User: The target is a phosphopantetheine-binding protein from Streptomyces: MPVDGTTAAEAVLAAFKDVTGDTAPRGLDTLPQDVGEWTSLAHVRLVHAIEQQLGCELPERFLAVGPSLGELAAAAGTGGGTA

The starting antibody Fv, numbered sequentially along each chain, is: VH: QVQLPESGPRLVKPSETLSLTCSVSGESSGRRIYAWTWIRQHPGKGLEWIGNIENSGRTAYSPSLKTRLTISIDTSKNQFYLRLNSATAADTAVYYCARIAITLSGRKRHIIGMDVWGQGTTVTVSS VL: DIVMTQSPLSLPVTPGEPASISCRSSQSFRRRIRKILIDWYLQKPGQSPQLLIYLTSSRASGVPDRFSGSGSGTYFTLKISRVEAEDVGVYYCMQIMHQPPTFGQGTKVEIK

The predicted pose of the binder on its target:
Amino acid sequence: MPVDGTTAAEAVLAAFKDVTGDTAPRGLDTLPQDVGEWTSLAHVRLVHAIEQQLGCELPERFLAVGPSLGELAAAAGTGGGTA
Amino acid sequence: QVQLPESGPRLVKPSETLSLTCSVSGESSGRRIYAWTWIRQHPGKGLEWIGNIENSGRTAYSPSLKTRLTISIDTSKNQFYLRLNSATAADTAVYYCARIAITLSGRKRHIIGMDVWGQGTTVTVSS
Amino acid sequence: DIVMTQSPLSLPVTPGEPASISCRSSQSFRRRIRKILIDWYLQKPGQSPQLLIYLTSSRASGVPDRFSGSGSGTYFTLKISRVEAEDVGVYYCMQIMHQPPTFGQGTKVEIK
């Protein structure tokens, strides 16, 4: 549930740029192997930023480096904010 | 008990490469992820983050040093390395290795700053 | 880069008295810079820095409870409830949540 009307996709892409300093080279298809600066530290920062921006809580399987930005956005858009 | 001694030449000539090794000893928890980190402290000044490397080989570098900087790791030797090319007098500092820990337990992961530091090694860049 | 600004830069103290150090983060932000969580480090004379506080208010292992951290937004405080002689050294705040990690300029605490 976005706080300011930002879509999950927009929030994830913006968070990725803030955290890594890079624009996602394949947009939502971007994978960790596409970006060397997508470290475990960056991923913790990325998850934190997504959850704060969207008011959601990502499932545990998304807390480790692996998912694409699109997979993160989908998880935030469908699983966010509700028990 | 984890220790992170730094080693390498104490004197480097200008334009040459500053090279340091951090040797990691002691048992680290297998339930955490670590970022192996270089920090420096210029004479009479504060602390500056240089960069870090994870066991995967993925790195992050200070933007001001990035074009001259390489951090690498050899997990079989429990060592990580700093190479800073084209050294100048501005690179004179005490160099520390340190580790950043990420907790793996629970539903949240947290960054626990630099919980272990080496003793530091002074590198002077001078003719 | 986020600039971390400490105050005071020099803090003479009397043993047994409280001490307080502040740290302020620069924020040129509208909506993208999130709540900053900070660390505090102590560098005793002739030693490497040591972690005192992480996540703004969590004490690191072995750190005495006379040390406490607090703050939110852009303003953070480290307090020592009763200063001891062993607490002298330079204190640094640091943020690690945004790339690159940045330190404050340091606060030198010394016995007056």

Model: Every structure and binding outcome here is a prediction from a modeled interface, not a measurement.

User: What does heavy R107Q do?

Model: Predicted affinity falls. In CDR-H3, heavy Arg107 forms a salt bridge with target Glu57, whereas glutamine only rests against target Glu60. Heavy Arg109 gains a contact with target Val44, but that apparently cannot replace a positive charge beside this acidic patch. The starting design remains the running best.

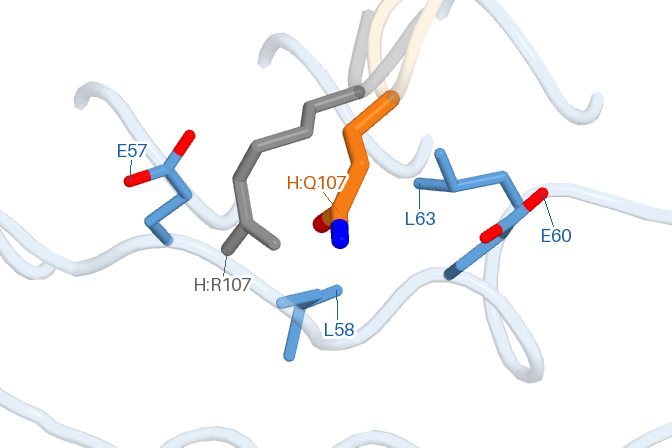
Heavy R107Q, with the old side chain gray, the new one orange, and target Glu57, Leu58, Glu60 and Leu63 blue. Only one of the repeated predictions is pictured each time, with dashes for its possible hydrogen bonds; the discussion ignores those that don't recur across predictions.

User: What about heavy I33V with heavy I100V?

Model: The predicted effect is strongly negative, and neither is kept. Heavy Ile33 in CDR-H1 touches target Ser40, and heavy Ile100 in CDR-H3 lies against target Leu41. Valine is a carbon shorter and may loosen that fit, but the variant has no reliable docking arrangement to inspect.

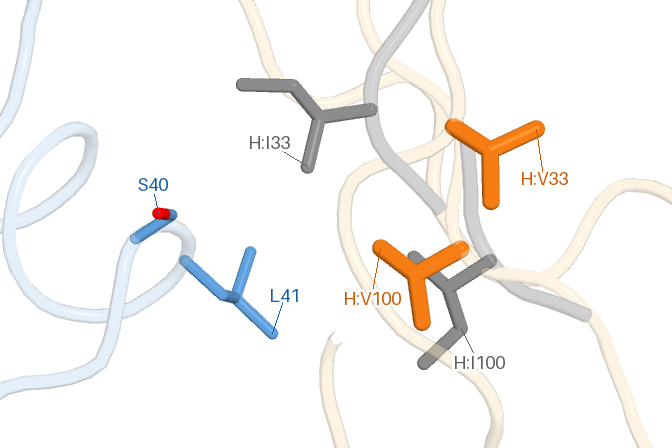
Heavy I33V and I100V beside target Ser40 and Leu41.

User: And heavy E54M with heavy R109T?

Model: Predicted affinity decreases sharply, so both are dropped. Heavy Glu54 in CDR-H2 hydrogen-bonds to target Ser40 and the backbone of target Ser40 and Leu41, while heavy Arg109 bonds to the backbone of target Leu63. The variant cannot be placed with confidence. Methionine lacks the carboxylate and threonine the reach, so either could be responsible.

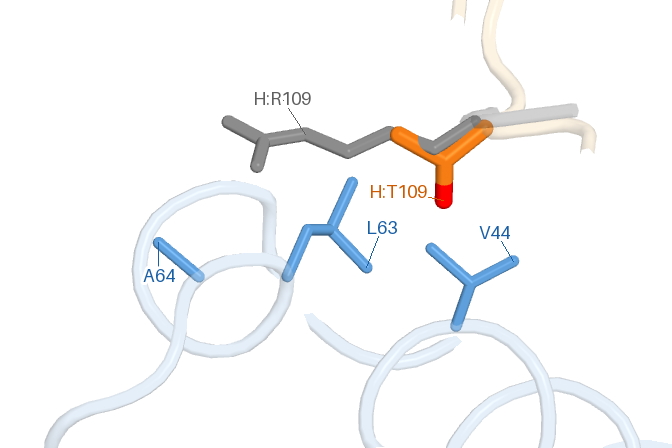
Heavy R109T, overlaid on the earlier pose, near target Val44, Leu63 and Ala64.

User: How does light I96S fare?

Model: Predicted affinity rises, making this the running best. The backbone of light Ile96 in CDR-L3 hydrogen-bonds to target Arg45, which serine only grazes. Elsewhere, heavy Arg58 gains a bond to the backbone of target Trp38, and light Arg30 and Ile33 meet target Gln53 and Gln52, respectively. Heavy Arg107 and Lys108 lose salt bridges to target Glu57 and Glu51. The local contacts don't explain the gain; perhaps the smaller residue lets the loops settle differently.

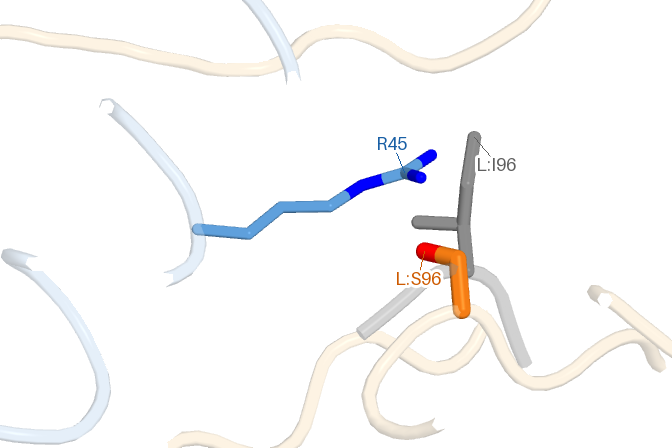
Light I96S near target Arg45, with the old binder overlaid on the new pose.

User: What happens with light R32S?

Model: It is predicted to be very harmful and is discarded. Light Arg32 in CDR-L1 lies against target Gln53, but serine hardly reaches target Gln52. The binder shifts, and heavy Arg109 loses its packing against target Leu63, suggesting that a large side chain here steadies the wider interface.

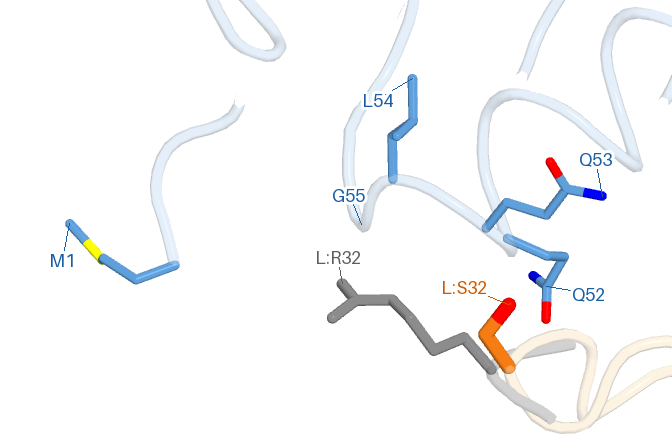
Light R32S with target Gln52, Gln53, Leu54 and Gly55.

User: Suppose light R32S comes with heavy R107G?

Model: Predicted affinity again falls steeply, leaving the running best unchanged. Heavy Gly107 trades arginine's contact with target Glu60 for a backbone hydrogen bond to target Glu57. Light Ser32 finds no stable partner, the binder moves, and light Ile33 leaves target Gln52. Glycine evidently does not rescue the serine mutation.

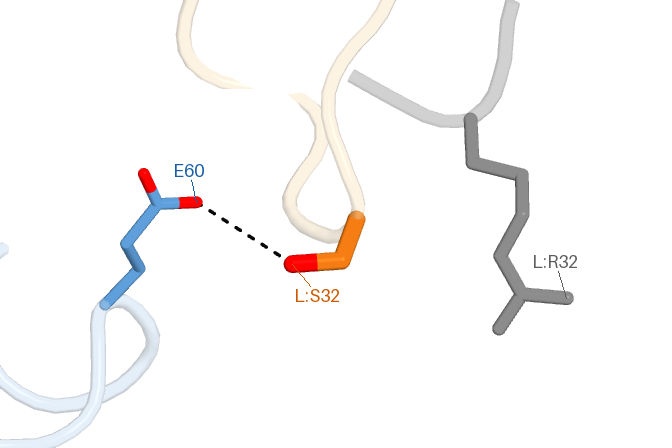
Light R32S, with the old binder overlaid on the new pose and target Glu60 drawn.

User: What about light R32Y with light K35N?

Model: The pair is predicted to boost binding and joins the running best. Where arginine touched target Gln53, light Tyr32 fits against target Ala49, Gln52 and Gln53 and hydrogen-bonds to target Asp18. Light Asn35 keeps the backbone bond to target His48 but loses that to Gln52. Nearby, light Arg31 gains a salt bridge to target Asp18, and light Ile33 a backbone bond to target Gln52. Tyrosine's ring and hydroxyl seem suited to spanning these helices, though neither mutation is tested alone.

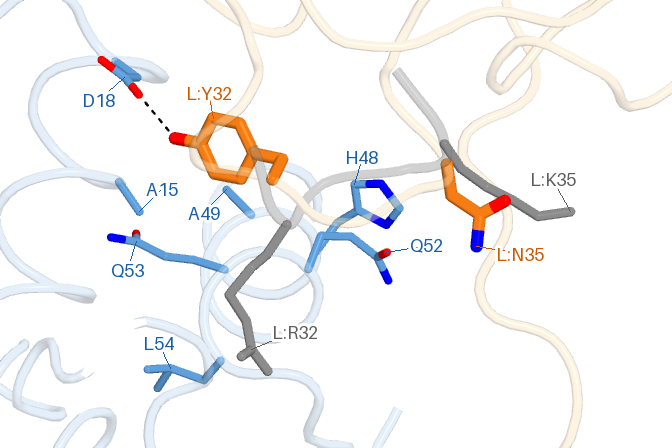
Light R32Y and K35N among target Asp18, His48, Ala49, Gln52 and Gln53.

User: And heavy R109K with light R31H, Y32S and I33N?

Model: The predicted effect is strongly negative, so none is carried forward. Heavy Lys109 loses arginine's salt bridges to target Glu51 and Glu57 despite keeping the charge. Light His31 and Ser32 give up the links to target Asp18, as does light His98, and light Asn33 loses hold of target Gln52. The damage may come from both chains.

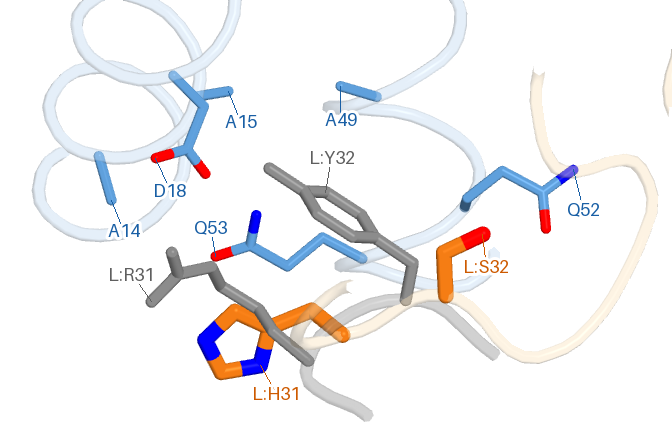
Light Y32S and R31H near target Ala14, Asp18, Ala49, Gln52 and Gln53.

User: What does heavy K108R do alone?

Model: It is predicted to be harmless, with affinity about level, and the running best stays as it is. Neither lysine nor arginine at this CDR-H3 position holds a lasting contact with the target, which probably explains the indifference.

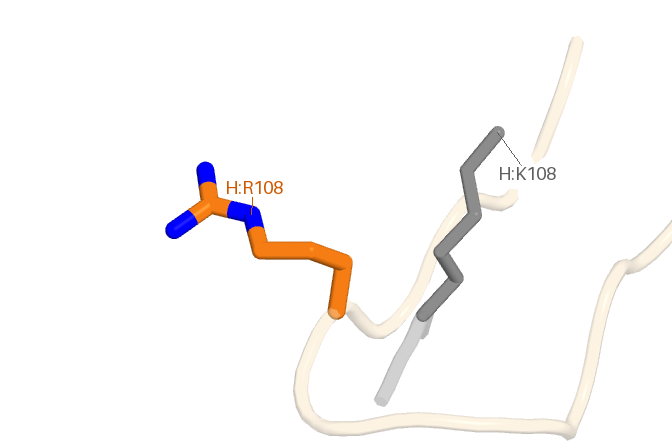
Heavy K108R, with no target residue close enough to draw.

User: How about heavy I100K with light R31Y, I33F and Q99K?

Model: Predicted affinity decreases greatly, and the set is dropped. Heavy Lys100 still touches target Leu41 but brings a positive charge near target Arg45. Light Tyr31 swaps a salt bridge for a hydrogen bond to target Asp18 and meets Ala49, while light Tyr32 loses both partners. Light Phe33 loses the backbone bond to target Gln52. Repulsion and competition between the tyrosines may outweigh the new salt bridge from light Lys99 to target Glu37.

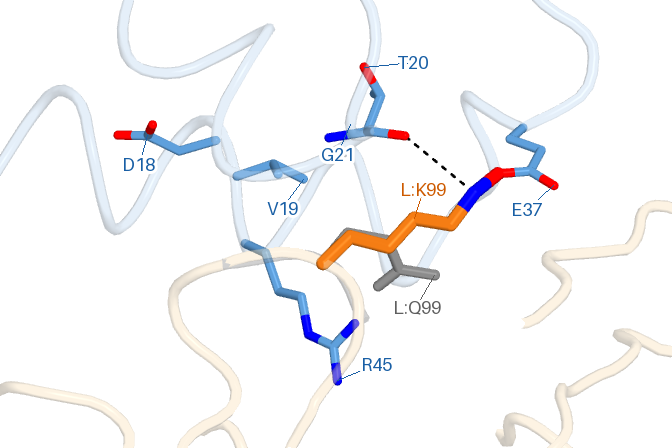
Light Q99K with target Asp18, Thr20, Glu37 and Arg45.

User: What about light Y32S by itself?

Model: It is predicted to diminish binding sharply, so tyrosine stays. Serine merely brushes target Gln52, giving up the bond to target Asp18 and the packing against Ala49 and Gln53. Light Arg31 also loses its salt bridge and light Ile33 its backbone bond, suggesting that the ring positions its neighbors in the loop.

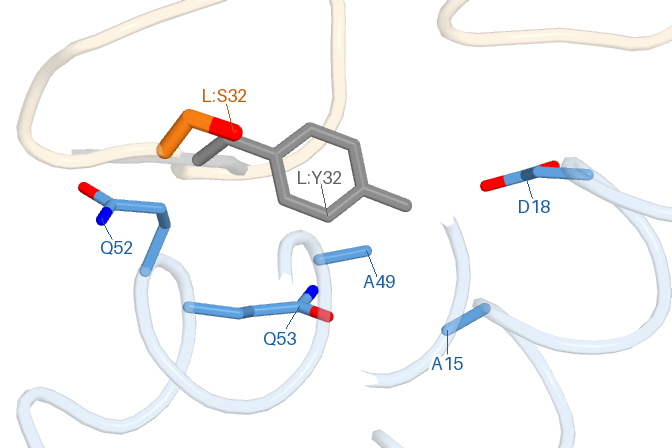
Light Y32S beside target Ala15, Asp18, Ala49, Gln52 and Gln53.

User: And heavy I33V, R58E and Y61F with light R34M?

Model: This variant is predicted to be very harmful and is set aside. Heavy Arg58 in CDR-H2 bonds to the backbone of target Pro32, Val35, Gly36 and Trp38. Glutamate cannot donate those hydrogen bonds and only touches target Thr39. Heavy Val33 loses target Ser40, heavy Phe61 loses a backbone bond to target Glu37, and light residue 34 remains peripheral. Heavy Tyr34 gains packing, but heavy Glu54 loses a bond to target Ser40. Losing heavy Arg58 is a plausible cause, though it is not isolated.

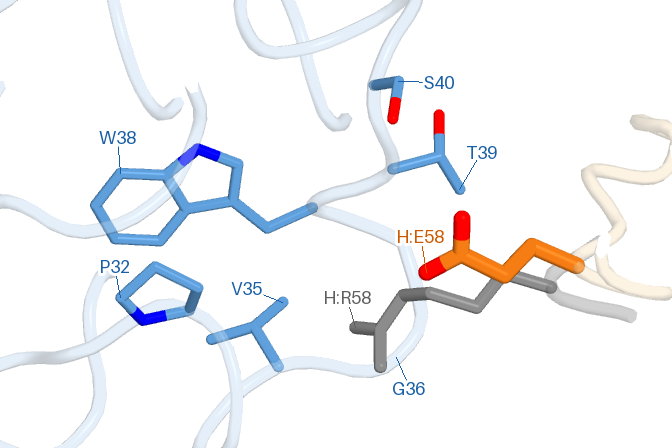
Heavy R58E with target Pro32, Val35, Gly36, Trp38 and Thr39.

User: What happens with heavy K108R and R109Y plus light I33N and L37F?

Model: Predicted affinity increases, and this becomes the running best. Heavy Arg108 takes over the salt bridges to target Glu51 and Glu57 from heavy residue 109, where tyrosine now covers target Val44 and Leu63. Light Phe37, like leucine before it, lies against target Arg45 and His48, while light Asn33 loses the backbone bond to target Gln52. Since heavy K108R alone is neutral, it may matter only once its neighbor vacates the acidic patch. The credit belongs to the combination.

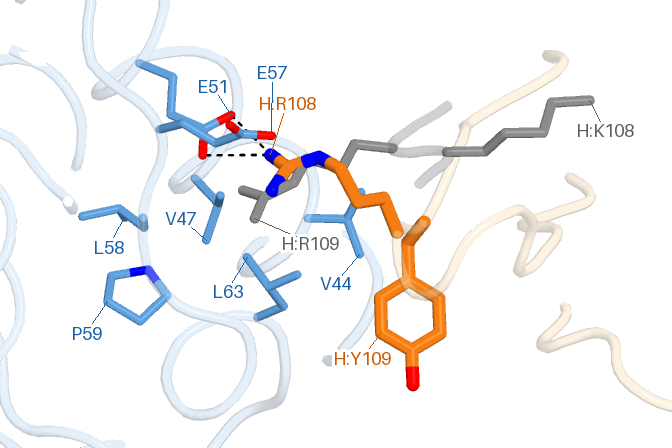
Heavy R109Y and K108R near target Val44, Glu51, Glu57 and Leu63.

User: How about heavy I33H with light N35Y, F37H and L55I?

Model: Predicted affinity falls a long way, and none is kept. In the running best, heavy Ile33 touches target Ser40, light Asn35 bonds to target His48 and Gln52, and light Phe37 rests against target Arg45 and His48. Light Leu55 in CDR-L2 only skims that histidine. Changes in bulk and polarity may spoil the fit, but without a dependable modeled complex the cause is unclear.

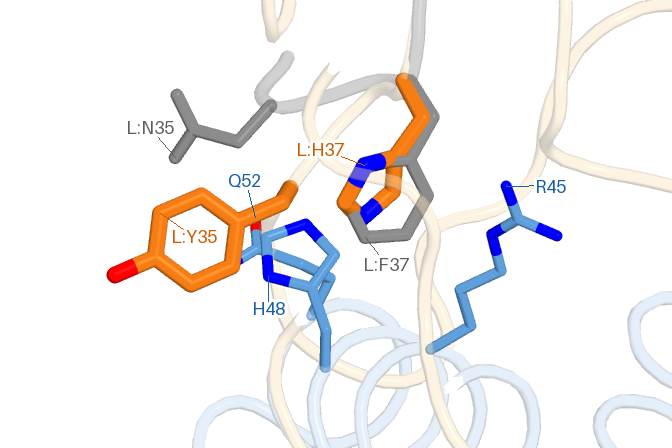
Light N35Y and F37H, overlaid on the earlier pose, with target Arg45, His48 and Gln52.

User: What does heavy E54Q do?

Model: The predicted effect is strongly negative, so glutamate stays. Heavy Glu54 sits against target Thr39 and hydrogen-bonds to target Ser40 and Leu41 at the start of a helix, where exposed backbone NH groups favor a negative charge. The variant yields no trustworthy pose, but glutamine is similar in size and neutral, which points to a need for the carboxylate. The earlier methionine variant fits that reading.

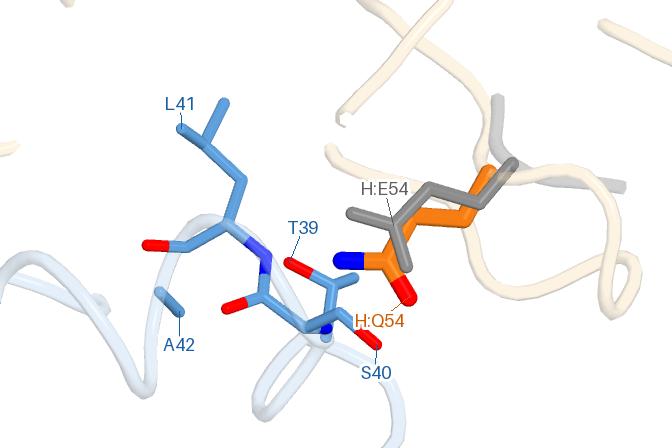
Heavy E54Q, overlaid on the earlier pose, with target Thr39, Ser40, Leu41 and Ala42.

User: Which design is best overall?

Model: It carries heavy K108R and R109Y with light R32Y, I33N, K35N, L37F and I96S. Its predicted affinity is far above the starting design's, and its interface is modeled with confidence: VH: QVQLPESGPRLVKPSETLSLTCSVSGESSGRRIYAWTWIRQHPGKGLEWIGNIENSGRTAYSPSLKTRLTISIDTSKNQFYLRLNSATAADTAVYYCARIAITLSGRRYHIIGMDVWGQGTTVTVSS VL: DIVMTQSPLSLPVTPGEPASISCRSSQSFRRYNRNIFIDWYLQKPGQSPQLLIYLTSSRASGVPDRFSGSGSGTYFTLKISRVEAEDVGVYYCMQSMHQPPTFGQGTKVEIK

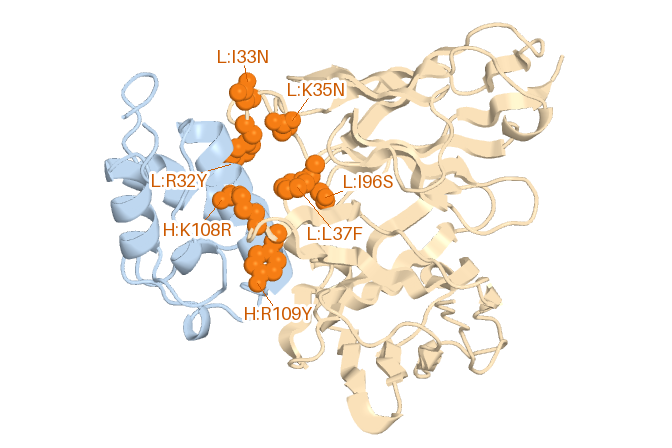
The whole final complex, with the target pale blue, the binder pale orange and the mutated side chains as orange spheres.

User: What does this target want from a binder?

Model: Single mutations show that the predictions favor a carboxylate at heavy 54, facing target Ser40 and Leu41, and a large residue at light 32, where tyrosine links target Asp18 to Ala49 and Gln53. They also favor arginine over glutamine at heavy 107, near target Glu57 and Glu60, and serine over isoleucine at light 96.

Contacts and combined mutations suggest the rest: heavy Arg58 for the target's loop backbone, heavy Arg108 for target Glu51 and Glu57, and heavy Ile100, Ile102, Tyr109 and Ile111 for the hydrophobic surface of target Leu41, Val44 and Leu63. Light Asn35 and Phe37 flank target His48, while light His98 and Gln99 hydrogen-bond to target Asp18.

The predictions argue against neutralizing heavy Glu54 or shrinking light 32 to serine. Less certainly, they disfavor an acid at heavy 58, a positive charge at heavy 100, and shortening heavy Ile33 and Ile100.